The target is a protein containing the ligand-binding domain of an AsnC/Lrp transcription regulator: MAANAYVLVNIEPAMTREVVDRLNSISGAAVREVLGPYDAVVELEAGTVEDITEIMRHRIRPINGVTNTVTCLWFTNSV

Our starting binder is an antibody Fv, with a heavy chain (HC) and a light chain (LC): VH: QVQLQQPGAEVVKPGASVRLSCKASGYTFTRYFINWVKQRPGQGLEWIGNIYPGDGKTNHNEKFKSKATLTADTSSSTAYMQLSSLTSDDSAVYYCARNTYWEPYLDYWGQGTTLTVSS VL: DVQMTQSPASLSVSVGETVTITCRASENLYDVLAWYQQKQGKSPQLLVYAASKLAAGVPSRFSGSGSGTQYSLKINSLQSEDFGSYYCQHEYKNRWTFGSGTKLEIK

In silico complex, binder last:
């Protein structure tokens, strides 16, 4: 079963395009630049929750210019 | 121990179809993409596509989208690639190789199947 | 799509020499770059990932470097088992691209 998250990302101001391009290159990621307390929102889908945590550790947090992340796992309700 | 086991050779006639297999062992089959890679004699590597057996989603190199159909059987931990309308250009070694969602590299490869398309 | 050209296309060297193979890309790869070794008649094997990190079990005489559009694989003190073909590889949104290849031959 797929795992899903919204990842809220803060980015060094001078690095927004490079960071957004790097985030958009990740399989299962869709990135939106936003206005507000965060600079981008990443909609992330992967095979498991562990895959989400590994994507965060290995693909997102190491990007030069990413200053902070908040990962919001979400689940589809069976209503 | 991780293994991707492929038959060594297949010989088929032009115009036919063939289904190549890649049997996985030593890891959780549904947690890794299986990629297919073509190599013609004396030439480089060309990515065909992949499948995530956990949900059956596939991705293709546009060049191969009509040529290759990718499937997986989770009960046997086996990925398949069916190649249709075979021509001599399809004669090559075909490798399967795996990656995870977060690893953009292929850490384990099968030994390859040599496909010969001949009259 | 990203185009990756390796140089040299082939190279004849002796055991003990130091070799550098380059991979040049048509656009920034952001360090999403791997190197593979393929010995004659064998499947490729991962050597380097993330431009510079060695895969498990790979001898330290191999090293990867580079950034942006140009990446290199260096082999210090070449051994007889190092002859074969070398490929760079990039991935973008689950599209996989291999470099043109470099054949390393015994002089």
């Amino acid at each position: 079963m797929a795992a899903n998250a919204y990842v809220l990302v803060n980015i060094e101001p001078a690095m927004t395009r490079e960071v957004v391009d790097r985030l958009n290159s990740i399989s299962g990621a869709a990135v939106r630049e936003v206005l507000g307390p965060y600079d981008a929102v990443v909609e992330l889908e992967a095979g498991t929750v562990e895959d989400i945590t590994e994507i965060m550790r290995h693909r997102i947090r190491p990007i030069n210019g990413v200053t902070n992340t908040v990962t919001c796992l979400w689940f589809t309700n069976s209503v | 121990q991780v293994q991707l086991q492929q038959p060594g050779a297949e010989v088929v006639k032009p115009g036919a179809s063939v289904r190549l297999s890649c049997k996985a062992s030593g890891y959780t089959f549904t947690r890794y993409f299986i990629n297919w890679v073509k190599q013609r004699p004396g030439q480089g590597l060309e990515w065909i596509g992949n499948i995530y057996p956990g949900d059956g989603k596939t991705n293709h190199n546009e060049k191969f989208k009509s040529k290759a159909t990718l499937t997986a059987d989770t009960s046997s931990s086996t990925a398949y690639m069916q190649l249709s309308s075979l021509t001599s250009d399809d004669s090559a070694v075909y490798y399967c190789a795996r990656n995870t969602y977060w690893e953009p590299y292929l850490d384990y490869w099968g030994q390859g199947t040599t496909l010969t398309v001949s009259s | 799509d990203v185009q990756m050209t390796q140089s040299p296309a082939s190279l004849s060297v002796s055991v003990g020499e130091t070799v550098t193979i380059t991979c040049r890309a048509s656009e920034n790869l952001y360090d999403v770059l791997a190197w593979y070794q393929q010995k004659q008649g064998k499947s490729p094997q991962l050597l380097v990932y993330a431009a510079s990190k060695l895969a498990a079990g790979v001898p330290s005489r191999f090293s990867g470097s580079g950034s942006g559009t140009q990446y290199s694989l260096k082999i210090n003190s070449l051994q007889s088992e190092d002859f074969g073909s070398y490929y760079c590889q990039h991935e973008y949104k689950n599209r996989w691209t291999f470099g043109s290849g470099t054949k390393l031959e015994i002089k």

Numbering runs sequentially along each chain rather than by an antibody scheme. The HC faces an acidic stretch of the target, from Glu45 through a short loop into a helix carrying Glu50, Asp51 and Glu54. The LC meets another target helix, around Asp21 to Ser25, and the loop after it. All the structures and binding changes here are computed, and none has been checked by experiment.

We begin with LC Tyr30Asp, replacing a ring that rests against target Glu18, Asp21 and Arg22. The modelled interaction gets weaker. Aspartate reaches only Arg22, and probably suffers from offering less surface and bringing negative charge near two acids. Tyrosine stays.

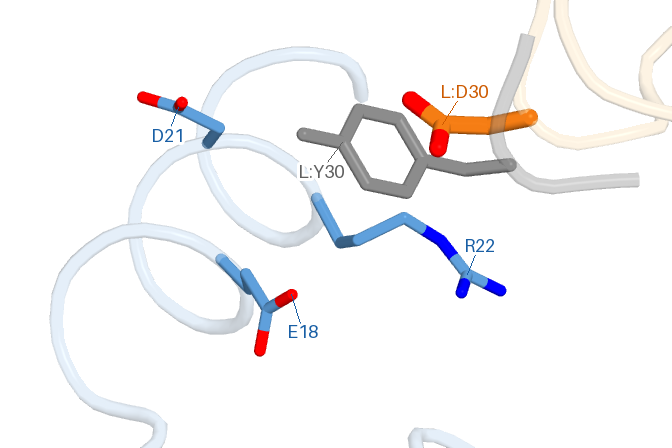
LC Tyr30Asp, with the old side chain gray, the new one orange, and target Glu18, Asp21 and Arg22 blue. Dashes in these pictures mark polar contacts in a single prediction; a bond that most other predictions lack is treated as absent in the text.

Next is HC Tyr101Met, where the tyrosine lies against target Ala46, Gly47 and Asp51. This comes out far behind in the prediction and is dropped. No reliable bound arrangement emerges, so we can only infer that a flexible chain substitutes poorly for a flat ring.

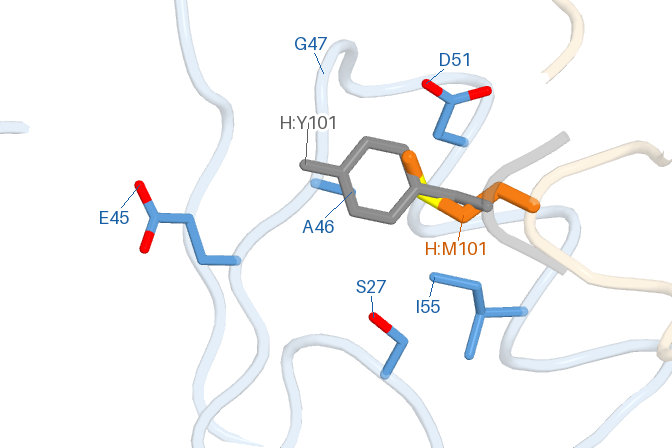
HC Tyr101Met near target Ala46, Gly47 and Asp51.

Round three is HC Arg31Phe. The arginine touches target Thr48 and forms salt bridges with Glu50 and Asp51. The modelled interaction weakens, so we keep arginine. Phenylalanine merely grazes Thr48, and losing a positive charge beside these acids is the likely cost.

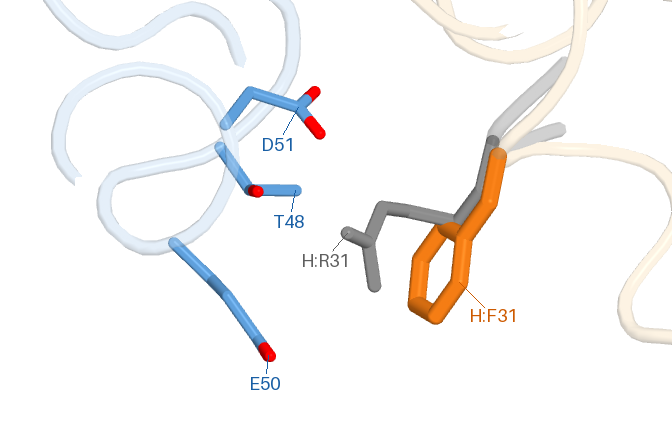
HC Arg31Phe with target Thr48, Glu50 and Asp51.

Now take HC Tyr101Lys together with LC Asn94His. The tyrosine covers target Ala46, Gly47 and Asp51, while the asparagine touches target Ser27. In the prediction, the pair falls far behind, and neither is kept. Again the binder cannot be placed with confidence. The missing ring is a suspect, though the two effects cannot be separated.

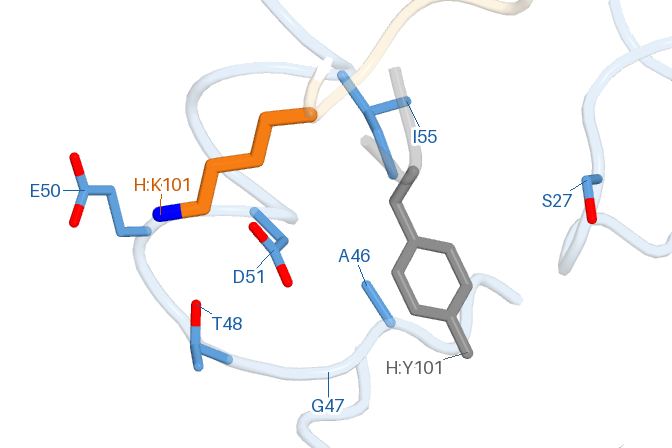
HC Tyr101Lys, laid onto the earlier design's pose, near target Ala46, Gly47 and Asp51.

HC Tyr52Arg replaces a residue that leans on target Gly47 and hydrogen-bonds to Asp51. The result is a weaker modelled interaction, and we stay with the starting design. Arginine trades those contacts for a salt bridge with target Glu45, but HC Asp55 now sits near that same acid, so repulsion may add to the loss.

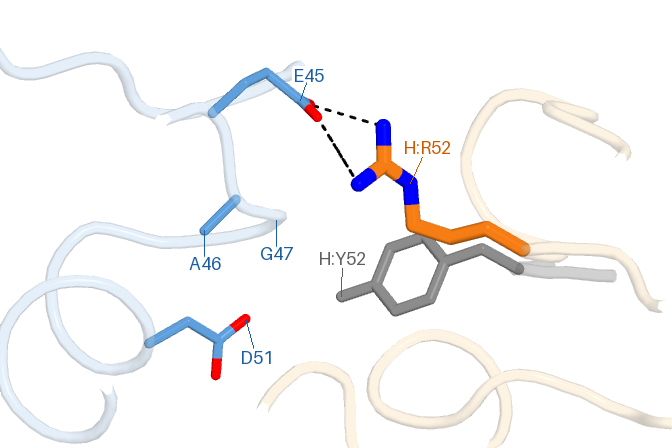
HC Tyr52Arg with target Glu45, Gly47 and Asp51.

Round six tries HC Tyr101Trp, again at the ring over target Ala46, Gly47 and Asp51. The modelled interaction gets stronger, making this the best design so far. Tryptophan keeps those contacts and also reaches target Ile55. Its larger ring plausibly buries more hydrophobic surface while preserving the flat face that methionine and lysine lack.

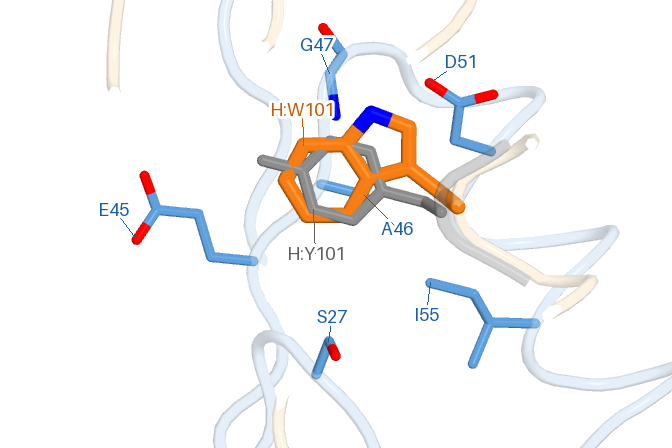
HC Tyr101Trp with target Ala46, Gly47, Asp51 and Ile55.

On that background come LC Tyr92Pro and LC Asn94Val. The tyrosine touches target Ser25, and the asparagine meets target Ser27, with a backbone hydrogen bond. This design lands far behind in the prediction and is set aside. Valine preserves the Ser27 contacts, whereas proline hardly reaches Ser25. Proline may also distort the loop, but neither replacement is tested alone.

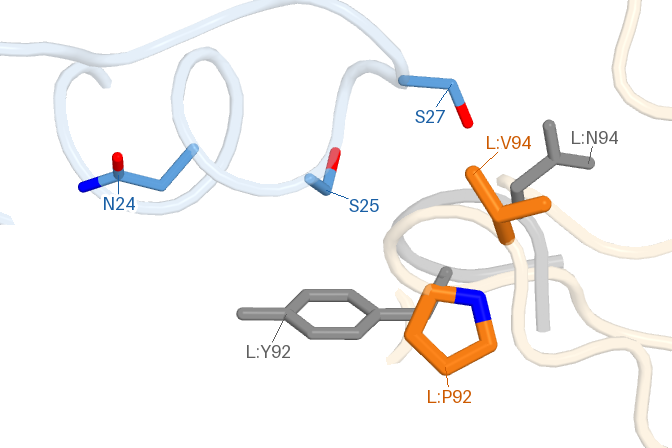
LC Tyr92Pro and Asn94Val with target Asn24, Ser25 and Ser27.

Between those positions comes LC Lys93Tyr. The lysine touches target Asn24 and Ser25 and hydrogen-bonds to the backbone of each. The modelled interaction gets much weaker, so lysine remains. Tyrosine holds Ser25 and loses Asn24, while reaching target Ile26, Ser27 and the backbone of Ala29. These contacts don't readily explain so large a drop; lost charge or added bulk may matter.

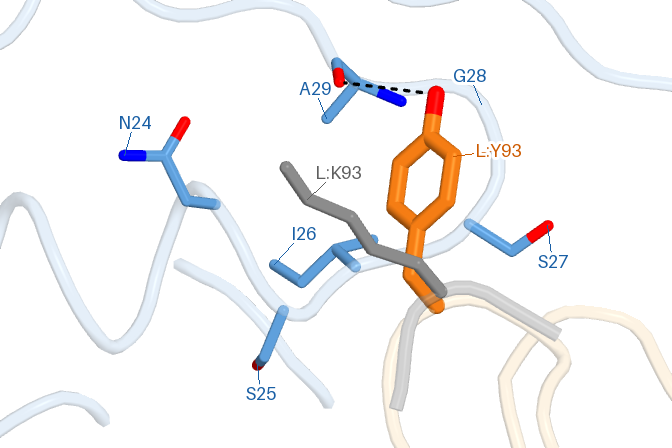
LC Lys93Tyr along target Asn24 through Ala29.

LC Tyr30Phe removes the hydroxyl from the ring against target Glu18, Asp21 and Arg22. The prediction is essentially level, and tyrosine is retained. Phenylalanine loses Glu18 but holds the other two, suggesting that the ring matters more than its hydroxyl.

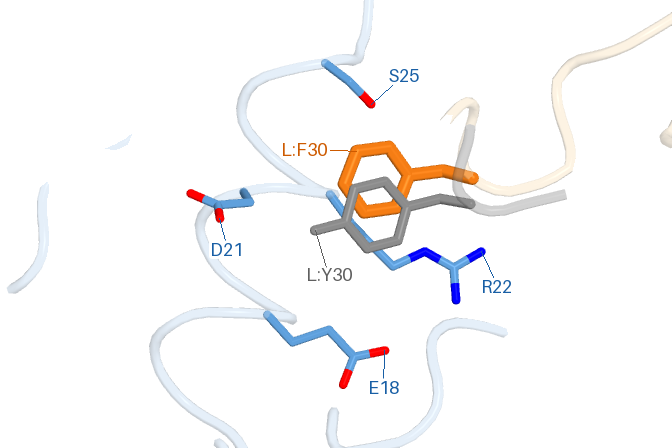
LC Tyr30Phe with target Glu18, Asp21 and Arg22.

Round ten combines HC Arg31Lys and LC Tyr30Asn. Here the arginine touches target Thr48 and pairs with Asp51, while the tyrosine covers target Glu18, Asp21 and Arg22. The combination comes out behind in the prediction and is discarded. Lysine finds no steady partner, and asparagine holds only Arg22, adding a backbone hydrogen bond. LC Asp31 gains a salt bridge to that arginine, but LC Lys93 releases target Ser25. This round alone cannot divide the blame.

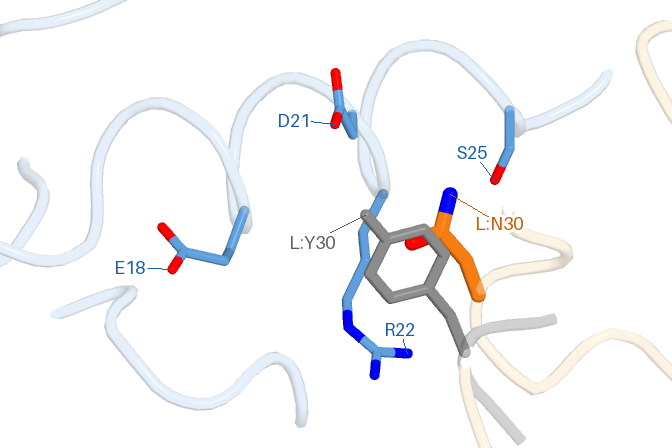
LC Tyr30Asn with target Glu18, Asp21, Arg22 and Ser25.

LC Asn94Gln lengthens the side chain beside target Ser27. The modelled interaction is about unchanged, so it is not adopted. Glutamine keeps the same contact and backbone bond. Elsewhere, HC Trp102 gains a backbone hydrogen bond to target Arg59, while LC Tyr30 loses target Glu18 and LC Lys93 loses target Ser25, shifts that may offset each other.

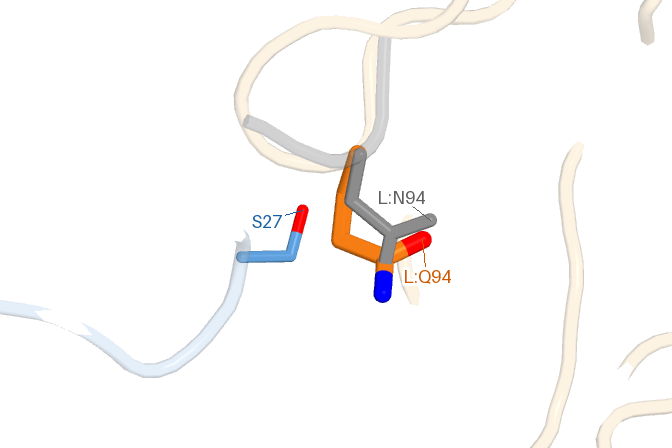
LC Asn94Gln beside target Ser27.

Then we have HC Arg31Tyr with HC Trp102Phe. The arginine engages target Thr48 and Asp51, and the tryptophan spans target Asp51, Glu54, Ile55 and His58. Together they weaken the modelled interaction, and both are dropped. Tyrosine touches Thr48 without a salt bridge, and the smaller phenylalanine no longer reaches Asp51. Either lost charge or reduced coverage could be responsible.

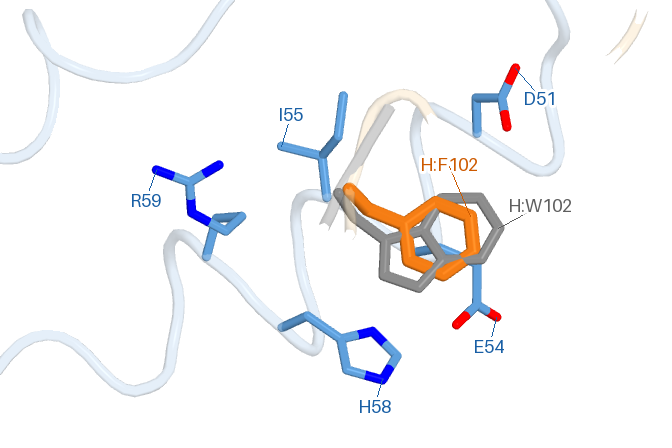
HC Trp102Phe with target Asp51, Glu54, Ile55 and His58.

HC Pro104Ser changes a residue resting on target Arg59. It finishes about even in the prediction, leaving proline in place. Serine hydrogen-bonds to that arginine, apparently a fair exchange for the packing.

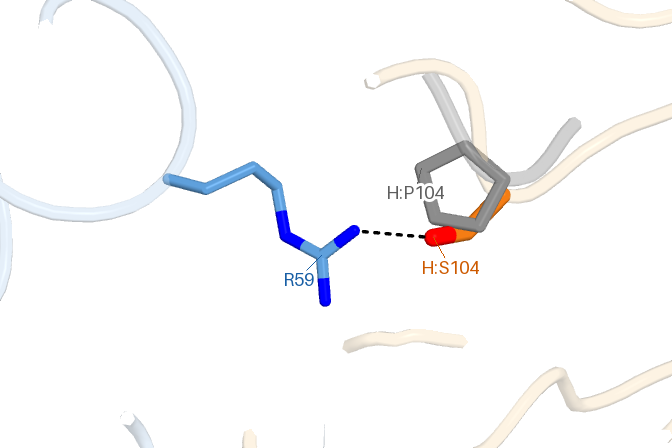
HC Pro104Ser beside target Arg59.

Now HC Arg31Lys comes alone, replacing the partner of target Thr48 and Asp51. The modelled interaction holds about steady, and arginine stays. Lysine only brushes Thr48, so positive charge near the acids may count for more than a particular salt bridge. This also points to LC Tyr30Asn as the likelier cause of the loss in round ten.

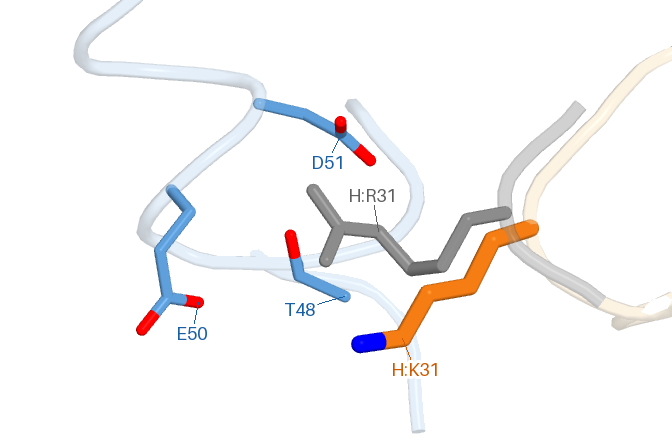
HC Arg31Lys with target Thr48, Glu50 and Asp51.

Round fifteen is LC Tyr92Arg, at the ring touching target Ser25. It comes out ahead in the prediction and becomes the best design so far. Unlike proline, arginine maintains that contact, and it adds a salt bridge to target Asp21, a likely source of the gain.

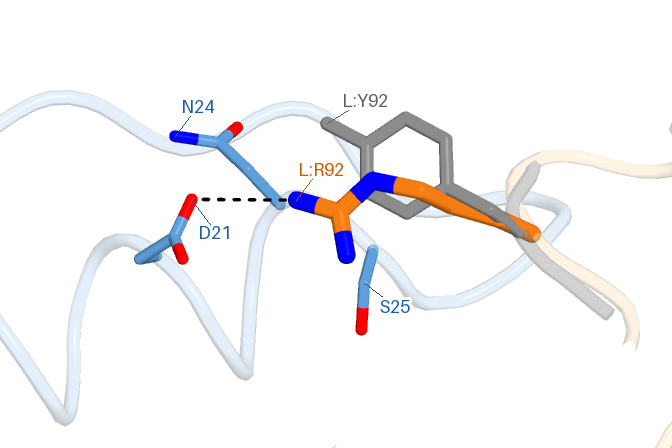
LC Tyr92Arg with target Asp21, Asn24 and Ser25.

To this we add HC Pro53Ala and LC Asn94Tyr. The proline has no consistent target contact, and the asparagine touches target Ser27, with its backbone bond. The modelled interaction strengthens, and both are carried forward. Alanine likewise has no steady partner, while tyrosine keeps Ser27, lies against target Gly28 and hydrogen-bonds to its backbone. LC Lys93 gains a backbone bond to Ser27, and HC Arg31 leaves target Thr48. Fuller coverage of the loop is a plausible explanation, though alanine could contribute indirectly.

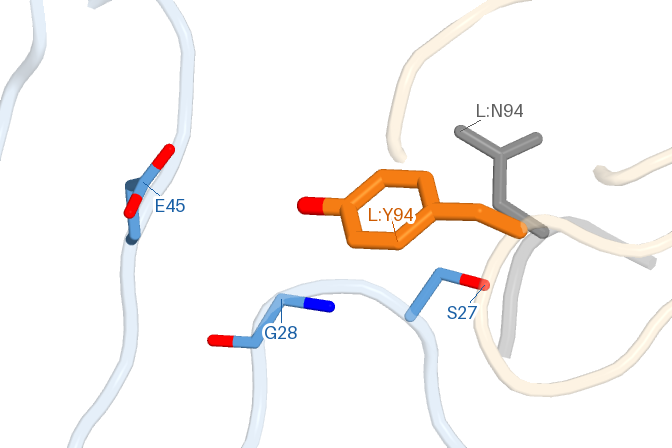
LC Asn94Tyr with target Ser27, Gly28 and Glu45.

The best design overall carries HC Pro53Ala and Tyr101Trp with LC Tyr92Arg and Asn94Tyr. It comes out far ahead of the start in the prediction, with a confidently modelled interface.

Here is its sequence: VH: QVQLQQPGAEVVKPGASVRLSCKASGYTFTRYFINWVKQRPGQGLEWIGNIYAGDGKTNHNEKFKSKATLTADTSSSTAYMQLSSLTSDDSAVYYCARNTWWEPYLDYWGQGTTLTVSS VL: DVQMTQSPASLSVSVGETVTITCRASENLYDVLAWYQQKQGKSPQLLVYAASKLAAGVPSRFSGSGSGTQYSLKINSLQSEDFGSYYCQHERKYRWTFGSGTKLEIK

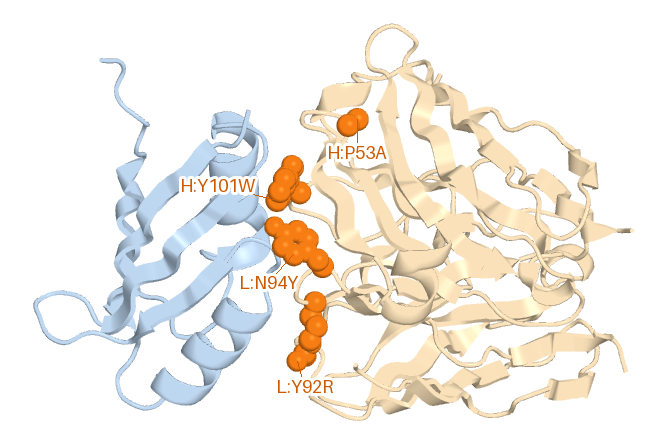
The whole final complex, with the target pale blue, the binder pale orange, and side chains that differ from the start as orange spheres.

So what does this target want? On the HC, the predictions favor tryptophan at 101, spanning target Ala46, Gly47, Asp51 and Ile55, with HC Trp102 retained along the helix. They favor a positive residue at HC 31 near the acids and tyrosine at HC 52 against target Gly47. HC Lys57, never varied, pairs with target Glu45, and HC 104 accepts proline or serine.

On the LC, they favor an aromatic ring at 30, lysine at 93 and arginine at 92, although that arginine's salt bridge is absent from the final model. Tyrosine at LC 94 covers the target loop, but its predicted benefit is seen only alongside HC Ala53.

The predictions argue against removing the rings at HC 101, HC 52 or LC 30, against replacing the positive residues at HC 31 or LC 93 with aromatics, and against combining proline at LC 92 with valine at LC 94.